An antibody Fv against a bacterial anti-sigma factor antagonist

We start with an antibody Fv that sits across a helical face of its target, a bacterial anti-sigma factor antagonist, and reaches the loops beside it. Every structure here is computed, and every verdict on binding comes from a prediction about the interface, not a measurement.

Here is the target: MKVTTRQVDGVTILDLSGRITLGEGSVQLRDAVRDLLAKGQKQILLNLGDVNYIDSSGIGELVSAFTTVHNQGGDLKLLNLTKKVHDLLQITKLYTVFDIKDDEASAIASFAR

And here is the starting design: VH: QVQLQESGPGLVKPSETLSLTCTVSGFSVSDYPLHWVRQAPGKGLEWLGVIDIEEGTRYNTPFTSRLTISVDTSKNQFSLKLSSVTAADTAVYYCARDLQFLLEHWGQGTLVTVSS VL: EIVLTQSPDFQSVTPKEKVTITCRASQSVFHLLHWYQQKPDQSPKLLIKHADLLASGIPSRFSGSGSGTDFTLTINSLEAEDAATYYCQQNFFGRLTFGQGTKLEIK

Computed backbone of the complex, before any changes:
């Protein structure tokens, strides 16, 4: 999986591309979020627009990332779900757990304090 | 008509390798994650591992040194090899198909007895 | 490893009674918990998916509830054909575990 980091208006954006799966993808997601939290970045937007698959390991890491960020007083939101990922979050009943956005500008604005 | 069928020897000697094949029909082994689960006589269900052609294998921790799961797309089959077996490996072995994190379709199971 | 602990291990029950089986996870699995029914000499059969959804063809007397760590399987009016062993199963983090099982017998 490829991970690119951006900063816009106090929000850190992780652009994810590929698959969030057991091994590389799940580890990369976990490590990227933990690194941001260690640097004090607690407003995190995951851009999933180029993520075409998540396995159950990836689901676990995604939920863990969400929980960890919120436990430290931050916010983690999802952006641009592909149809496959959207449908998976619906069937697993995780769609309502996350704050899901479909426009980057409005997603960034939503991190108001 | 999704079907899975386990096959292989019903008797394996201690220290040898247990080898089973699951033959599937109604779907391709390349399209779904595929699991092995076993059940010792009178005991509960124990997950052994999973194979996905694109993502590879995942094994239950106690079996990582002894277990190999592989797929043969040309025969529409996937296989289990468990090395260095003991009497504790006597069980009914099931193959199962994973769809959206659910095991809806299982084989009938095959009993493997480890005995000298 | 996520451990699933079922209660009770065994229950002798009278037809038409309400039966409740519990499953506790060692950590949150959200709604990624499923229930299976296994009759003697048969493969497990998916009963409840994602904590509370009936699988195809399962009678409405079966229901599931819960989320996180505490889950319940309920049989509202037990029938003789419900004598079986019931397993909970989770697949959070890509590794599957089953509860130890709950055997129901008809009294």
């Amino acid at each position: 999986m490829k991970v690119t980091t951006r900063q816009v208006d106090g929000v850190t954006i992780l652009d994810l591309s590929g698959r969030i799966t057991l091994g590389e993808g799940s580890v990369q997601l976990r490590d990227a979020v933990r690194d941001l939290l260690a640097k004090g970045q607690k407003q995190i937007l995951l851009n999933l627009g180029d993520v075409n698959y998540i396995d159950s390991s990836g689901i676990g890491e995604l939920v863990s990332a969400f929980t960890t960020v919120h436990n430290q007083g931050g916010d983690l939101k999802l952006l641009n779900l592909t149809k496959k990922v959207h449908d998976l979050l619906q069937i697993t009943k995780l769609y309502t757990v996350f704050d899901i956005k479909d426009d980057e500008a409005s997603a960034i604005a939503s991190f108001a304090r | 008509q999704v079907q899975l069928q386990e096959s292989g020897p019903g008797l394996v000697k201690p220290s040898e390798t247990l080898s089973l094949t699951c033959t599937v029909s109604g779907f391709s082994v390349s399209d779904y994650p595929l699991h092995w689960v076993r059940q010792a006589p009178g005991k509960g269900l124990e997950w052994l591992g999973v194979i996905d052609i694109e993502e590879g294998t995942r094994y239950n921790t106690p079996f990582t040194s002894r277990l190999t799961i592989s797929v043969d797309t040309s025969k529409n089959q996937f296989s289990l090899k468990l090395s260095s077996v003991t009497a504790a490996d006597t069980a009914v072995y099931y193959c199962a198909r994973d769809l959206q994190f659910l095991l809806e379709h299982w084989g009938q199971g095959t009993l493997v007895t480890v005995s000298s | 490893e996520i451990v699933l602990t079922q209660s009770p291990d065994f229950q002798s029950v009278t037809p038409k009674e309400k039966v409740t089986i519990t499953c506790r996870a060692s950590q949150s699995v959200f709604h990624l918990l499923h229930w299976y029914q296994q009759k003697p000499d048969q493969s497990p059969k998916l009963l409840i998916k994602h904590a509370d959804l009936l699988a195809s063809g399962i009678p409405s007397r079966f229901s599931g509830s819960g989320s996180g760590t505490d889950f319940t399987l309920t049989i509202n009016s037990l029938e003789a054909e419900d004598a079986a062993t019931y397993y909970c199963q989770q697949n959070f983090f890509g590794r599957l575990t089953f509860g130890q099982g709950t055997k129901l017998e008809i009294k």

Numbering runs sequentially along each chain, and antibody residues are marked VH or VL. In CDR-H3, VH F101 lies against target D55, S56, I59, L88 and T92. CDR-H2 meets the target loop carrying R19, T21 and L22. The VL loops cover the target's helical surface around G60, V63 and T92, and gather around target K93. Each candidate is built on the best design so far, the incumbent, and compared with it.

The first candidate combines VH E54Y and VH E55Y. Both glutamates form salt bridges with target R19, and VH E55 also hydrogen-bonds to target T21. This variant is predicted to lose affinity, so we keep the starting design. The model cannot place it reliably, which leaves the loss of charge pairing with R19 as a plausible guess.

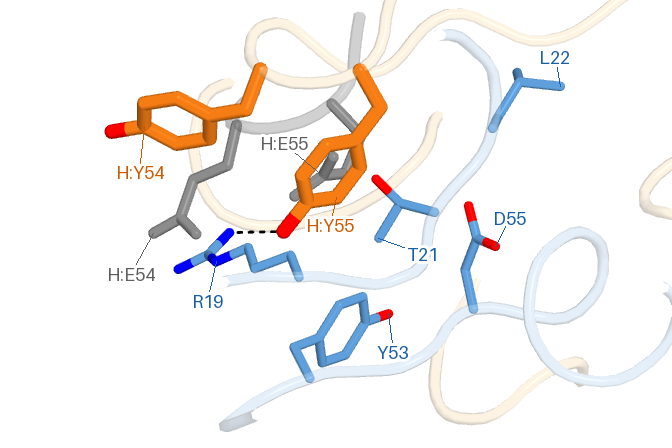
VH E54Y and VH E55Y are shown with target R19, T21 and L22, with old side chains gray, new ones orange and target residues blue. The close-ups each come from a single predicted structure, whose polar contacts are dashed; the text goes by what most predictions agree on, which may be fewer bonds.

Next is VL F93L, where the phenylalanine rests against target G60, E61 and S64. Here, modelled binding gets worse, and the incumbent stays. Again there is no trustworthy pose, though leucine may be too short to cover this stretch of helix.

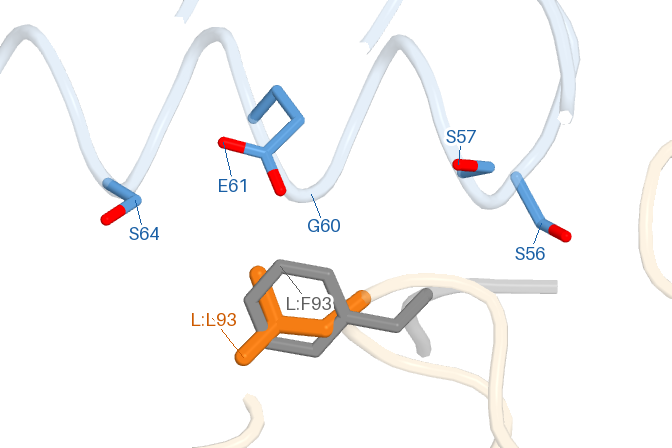
VL F93L is shown with target G60, E61 and S64.

Now we pair VH Q100H with VL N91L. The glutamine only grazes target I91, as the asparagine does target S56. The computed call is favorable, and this becomes the incumbent. The histidine settles against I91 and the leucine against S56, while VL H50 gains a backbone hydrogen bond to target K93. Snugger packing probably helps, but we cannot credit either substitution alone.

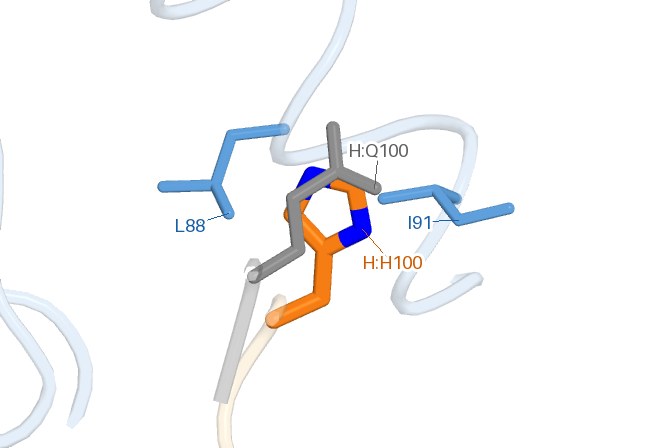
VH Q100H is shown with target L88 and I91.

VL D52S replaces an aspartate that forms a salt bridge with target K93. As a result, predicted affinity is lost, and we keep the aspartate. Serine still hydrogen-bonds to the lysine, which suggests that the negative charge itself matters.

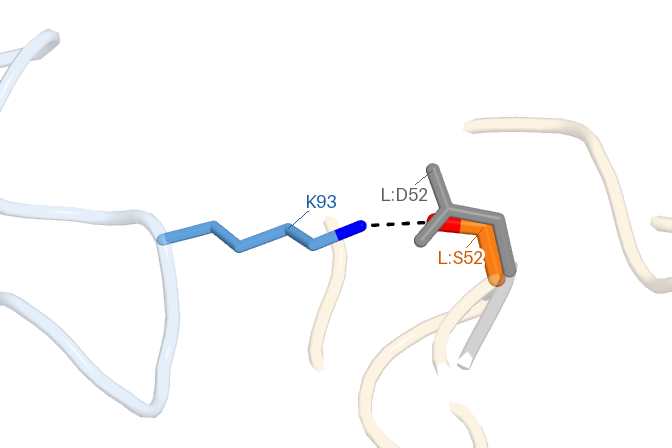
VL D52S is shown with target K93.

With VL F93R we return to the ring over target G60, E61 and S64, at a position that now shares a backbone hydrogen bond with target S56. This variant is expected to bind about as tightly as the incumbent, and is not carried forward. Arginine keeps that bond, lies along G60 and hydrogen-bonds to its backbone. Its length and polar tip may compensate for the ring in a way leucine cannot.

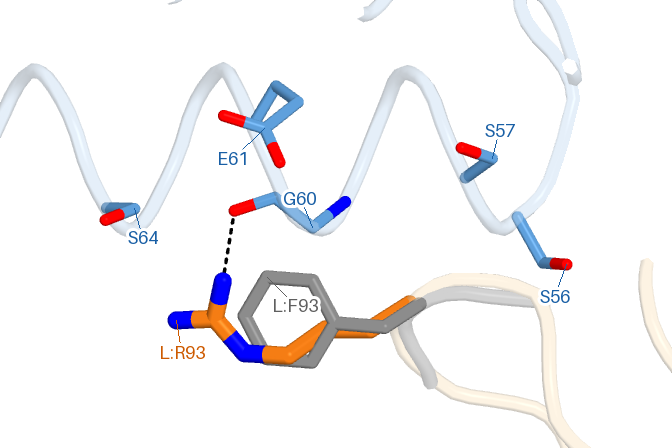
VL F93R is shown with target S56, G60, E61 and S64.

Consider VL F30S together with VL L32I. The phenylalanine covers target V63, L94 and V97, and the leucine touches target T92. Predicted binding goes down sharply, and neither is kept. Isoleucine still meets T92, but serine only brushes target T92 and L94, and the backbone bond from VL H50 to target K93 disappears. Uncovering the hydrophobic patch is the likely cost, although the two substitutions are not separated.

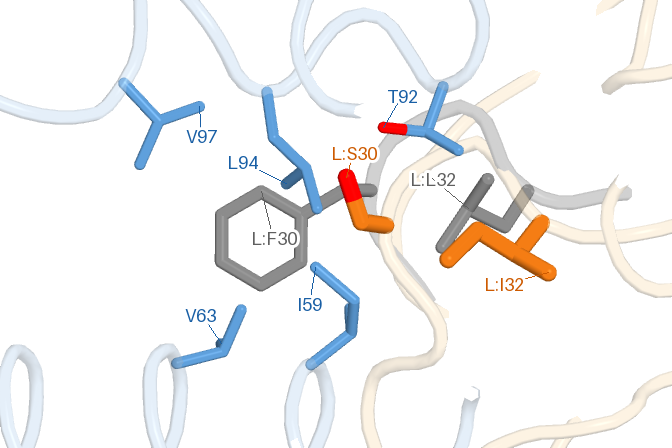
VL F30S and VL L32I are shown with target V63, T92, L94 and V97.

VH H100M changes the histidine that sits against target I91. The variant is predicted to lose a great deal of affinity, so histidine stays. Methionine leans on target L88 instead, and target K93 loses both its backbone bond with VL H50 and its contact with VL L53. Histidine may help seat the neighbouring VL loop, a job that a flexible, greasy chain seems to do poorly.

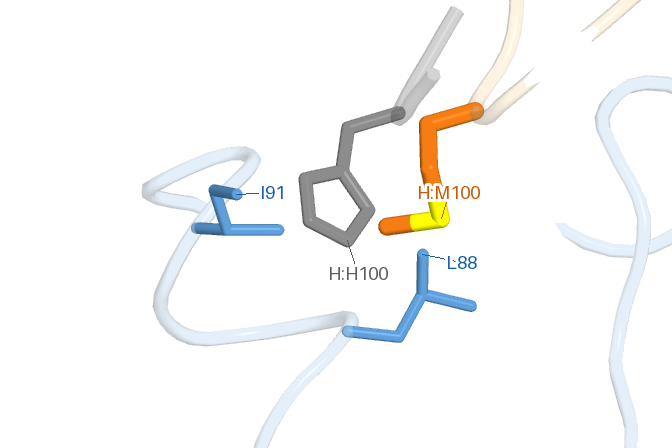
VH H100M is shown with target L88 and I91.

Our next candidate joins VH T57S and VL F30I. The threonine hardly reaches target L22, while the phenylalanine spans target V63, L94 and V97. For this pair, modelled binding stays about where it was, and so the incumbent stands. Serine makes no lasting contact, and isoleucine keeps V63 and L94. Elsewhere, VL L91 trades packing against target S56 for a backbone hydrogen bond, and VL F93 leaves target S64. A smaller hydrophobic side chain apparently covers enough of the patch.

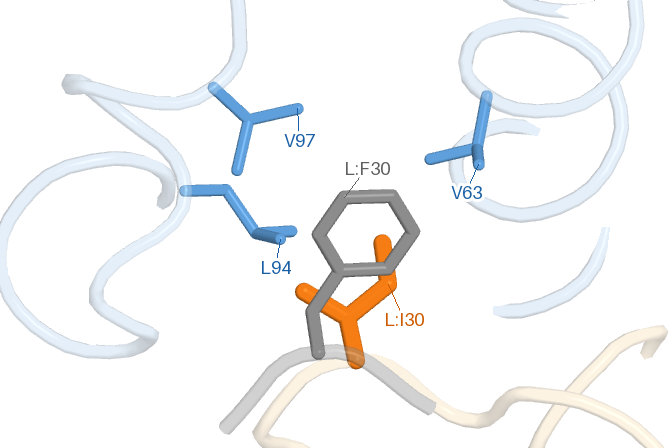
VL F30I is shown with target V63, L94 and V97.

Now take VH E55Y alone, replacing the glutamate that pairs with target R19 and hydrogen-bonds to target T21. The computed verdict is neutral, and the incumbent is unchanged. Tyrosine lies against target T21, L22 and D55, while VL F93 slips off target S64. New packing may offset the lost polar contacts. The earlier double tyrosine result may therefore reflect losing VH E54, or both charges together.

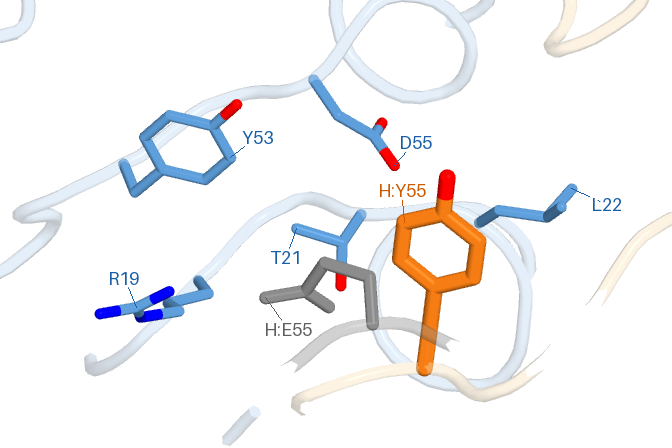
VH E55Y is shown with target R19, T21, L22 and D55.

VH F101L alters the ring that contacts target D55, S56, I59, L88 and T92. The substitution costs predicted affinity and is set aside. Leucine reaches only S56 and I59, and VL H50 loses its backbone bond to target K93. Leucine is hydrophobic, but seems too small to fill this site.

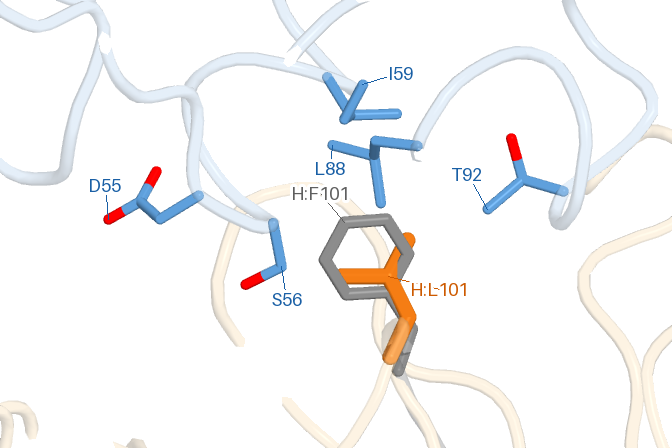
VH F101L is shown with target D55, S56, I59, L88 and T92.

In VL H31F, the outgoing histidine rests against target K93. We expect this variant to bind about as tightly as the incumbent, which we retain. Phenylalanine makes the same contact, though VL F93 loses touch with target S64. Either ring can presumably lie along the lysine's hydrocarbon stem.

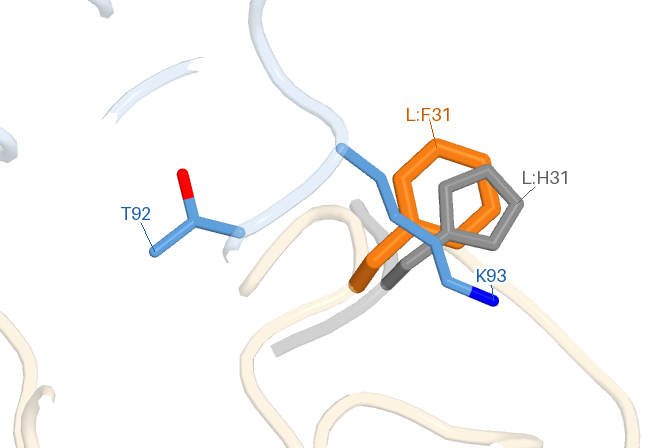
VL H31F is shown with target T92 and K93.

VH F101H puts a different ring amid target D55, S56, I59, L88 and T92. Computed binding drops steeply, and phenylalanine remains. Histidine keeps D55, S56 and I59 and hydrogen-bonds to the S56 backbone, but gives up L88 and T92. Although VH E55 picks up target L22, the backbone bonds from VL H50 to target K93 and from VL G94 to target S56 vanish, as does the VL L53 contact with K93. A smaller, polar ring appears to suit this largely hydrophobic site poorly.

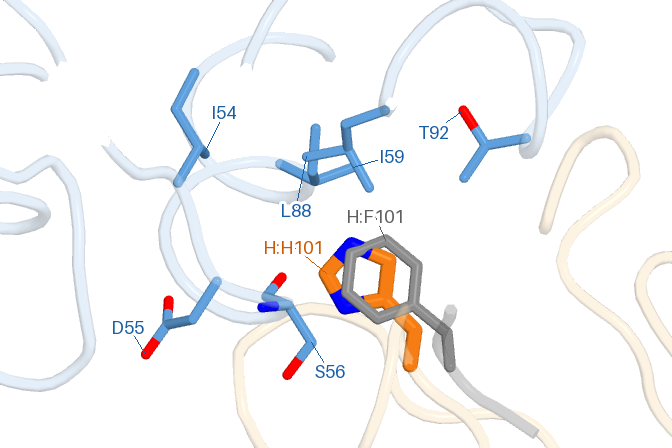
VH F101H is shown with target D55, S56, I59, L88 and T92.

VL H50D replaces a histidine that touches target T92 and makes a backbone hydrogen bond to target K93. In this case predicted binding gets much worse, and the histidine is kept. Aspartate preserves the bond and lies against K93, but leaves T92 and forms no salt bridge. Lost packing and a poorly compensated charge may both contribute.

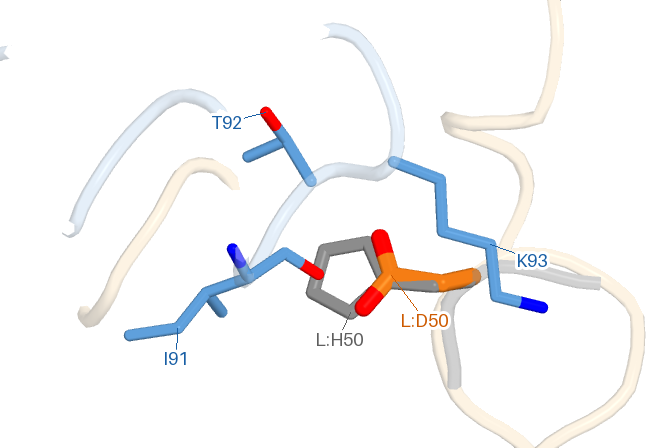
VL H50D is shown with target I91, T92 and K93.

Then comes VL F92L, where the ring sits over target G60 and V63. The predicted effect on binding is favorable, giving us a new incumbent. Leucine stays on G60 and meets target I59 in place of V63. Its branched shape may fit the helix more comfortably, but the contacts alone do not explain the gain.

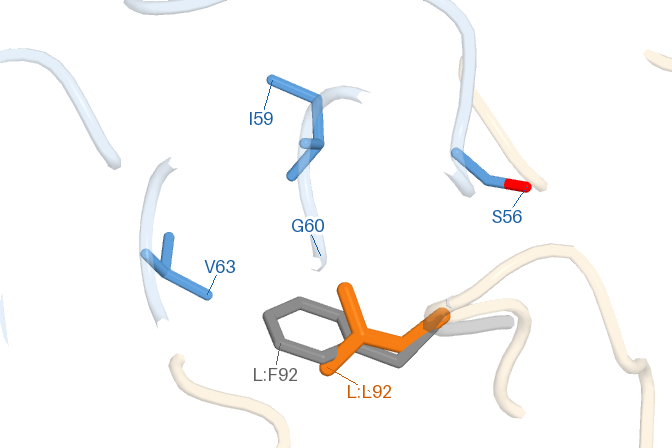
VL F92L is shown with target I59, G60 and V63.

Another candidate combines VL F30D, at the ring covering target V63, L94 and V97, with VL D52N, at the salt bridge to target K93. With these changes, much predicted affinity is lost, and both are dropped. The new aspartate touches only L94, and asparagine offers K93 a neutral hydrogen bond. Both probably hurt, since one puts charge on a hydrophobic patch and the other removes it beside a lysine.

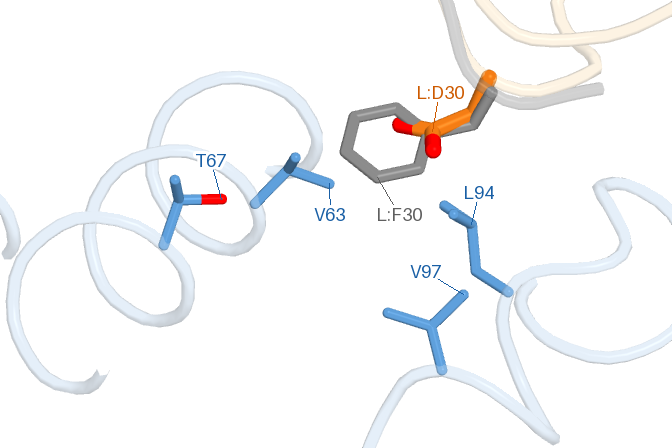
VL F30D is shown with target V63, L94 and V97.

VH G56D adds a side chain where glycine has no stable contact with the target. This variant is predicted to bind far more tightly than the incumbent, and replaces it. Aspartate rests against target G23, and the contacts of CDR-H2 shift. VH D52 meets target L22 and VH I53 meets target R19, while VH E55 lets go of target R19 and T21. VH D52 also comes close to target D55, a potentially repulsive pairing. The benefit probably comes from reseating the loop, with new packing outweighing those costs.

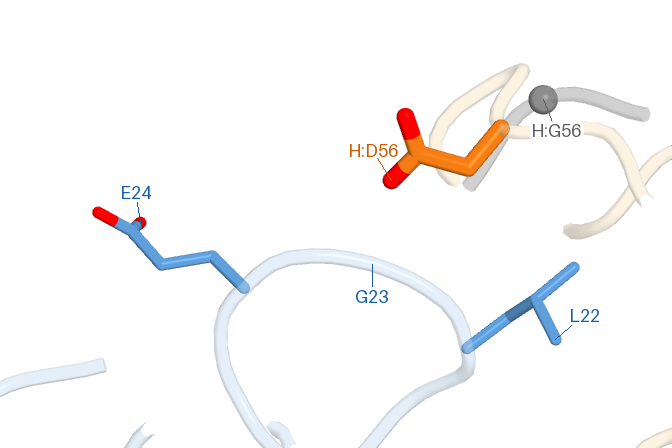
VH G56D is shown with target L22, G23 and E24.

That candidate is our best overall, carrying VH G56D, VH Q100H, VL N91L and VL F92L. Its interface is confidently modelled, and its predicted binding is far better than that of the start.

Here is the final design: VH: QVQLQESGPGLVKPSETLSLTCTVSGFSVSDYPLHWVRQAPGKGLEWLGVIDIEEDTRYNTPFTSRLTISVDTSKNQFSLKLSSVTAADTAVYYCARDLHFLLEHWGQGTLVTVSS VL: EIVLTQSPDFQSVTPKEKVTITCRASQSVFHLLHWYQQKPDQSPKLLIKHADLLASGIPSRFSGSGSGTDFTLTINSLEAEDAATYYCQQLLFGRLTFGQGTKLEIK

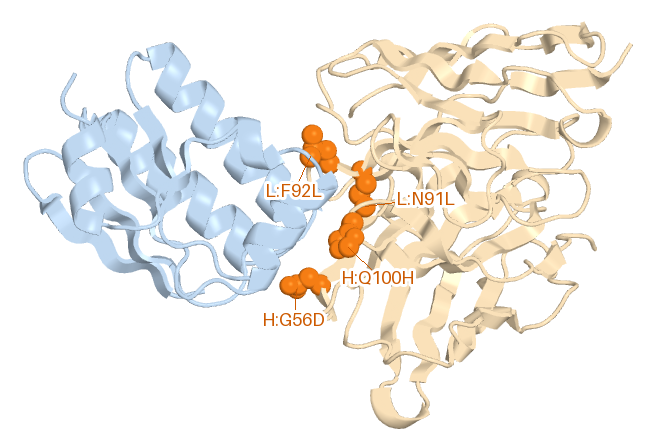
The whole final complex is shown with the target pale blue, the binder pale orange and the side chains that differ from the start as orange spheres.

So what does this target want? At the centre, the predictions favor a large hydrophobic ring, VH F101, reaching target L88 and T92, with VH H100 against target I91. They favor a hydrophobic side chain at VL 30 over target V63 and L94, histidine at VL 50 against target T92, and a negative charge at VL 52 for target K93. Along the target helix from S56 to S64, they favor leucine at VL 92, phenylalanine or arginine at VL 93, and leucine at VL 91, at least alongside VH H100. In CDR-H2, they favor aspartate at VH 56, with VH E54 still paired to target R19.

There is some latitude at VH 55 and VL 31, where tyrosine and phenylalanine respectively are tolerated. The predictions argue against smaller or polar residues at VH 101, methionine at VH 100, aspartate at VL 50, leucine at VL 93, neutralizing VL D52, and turning both VH E54 and VH E55 into tyrosine. Judging from paired substitutions, small polar or charged residues at VL 30 are also best avoided.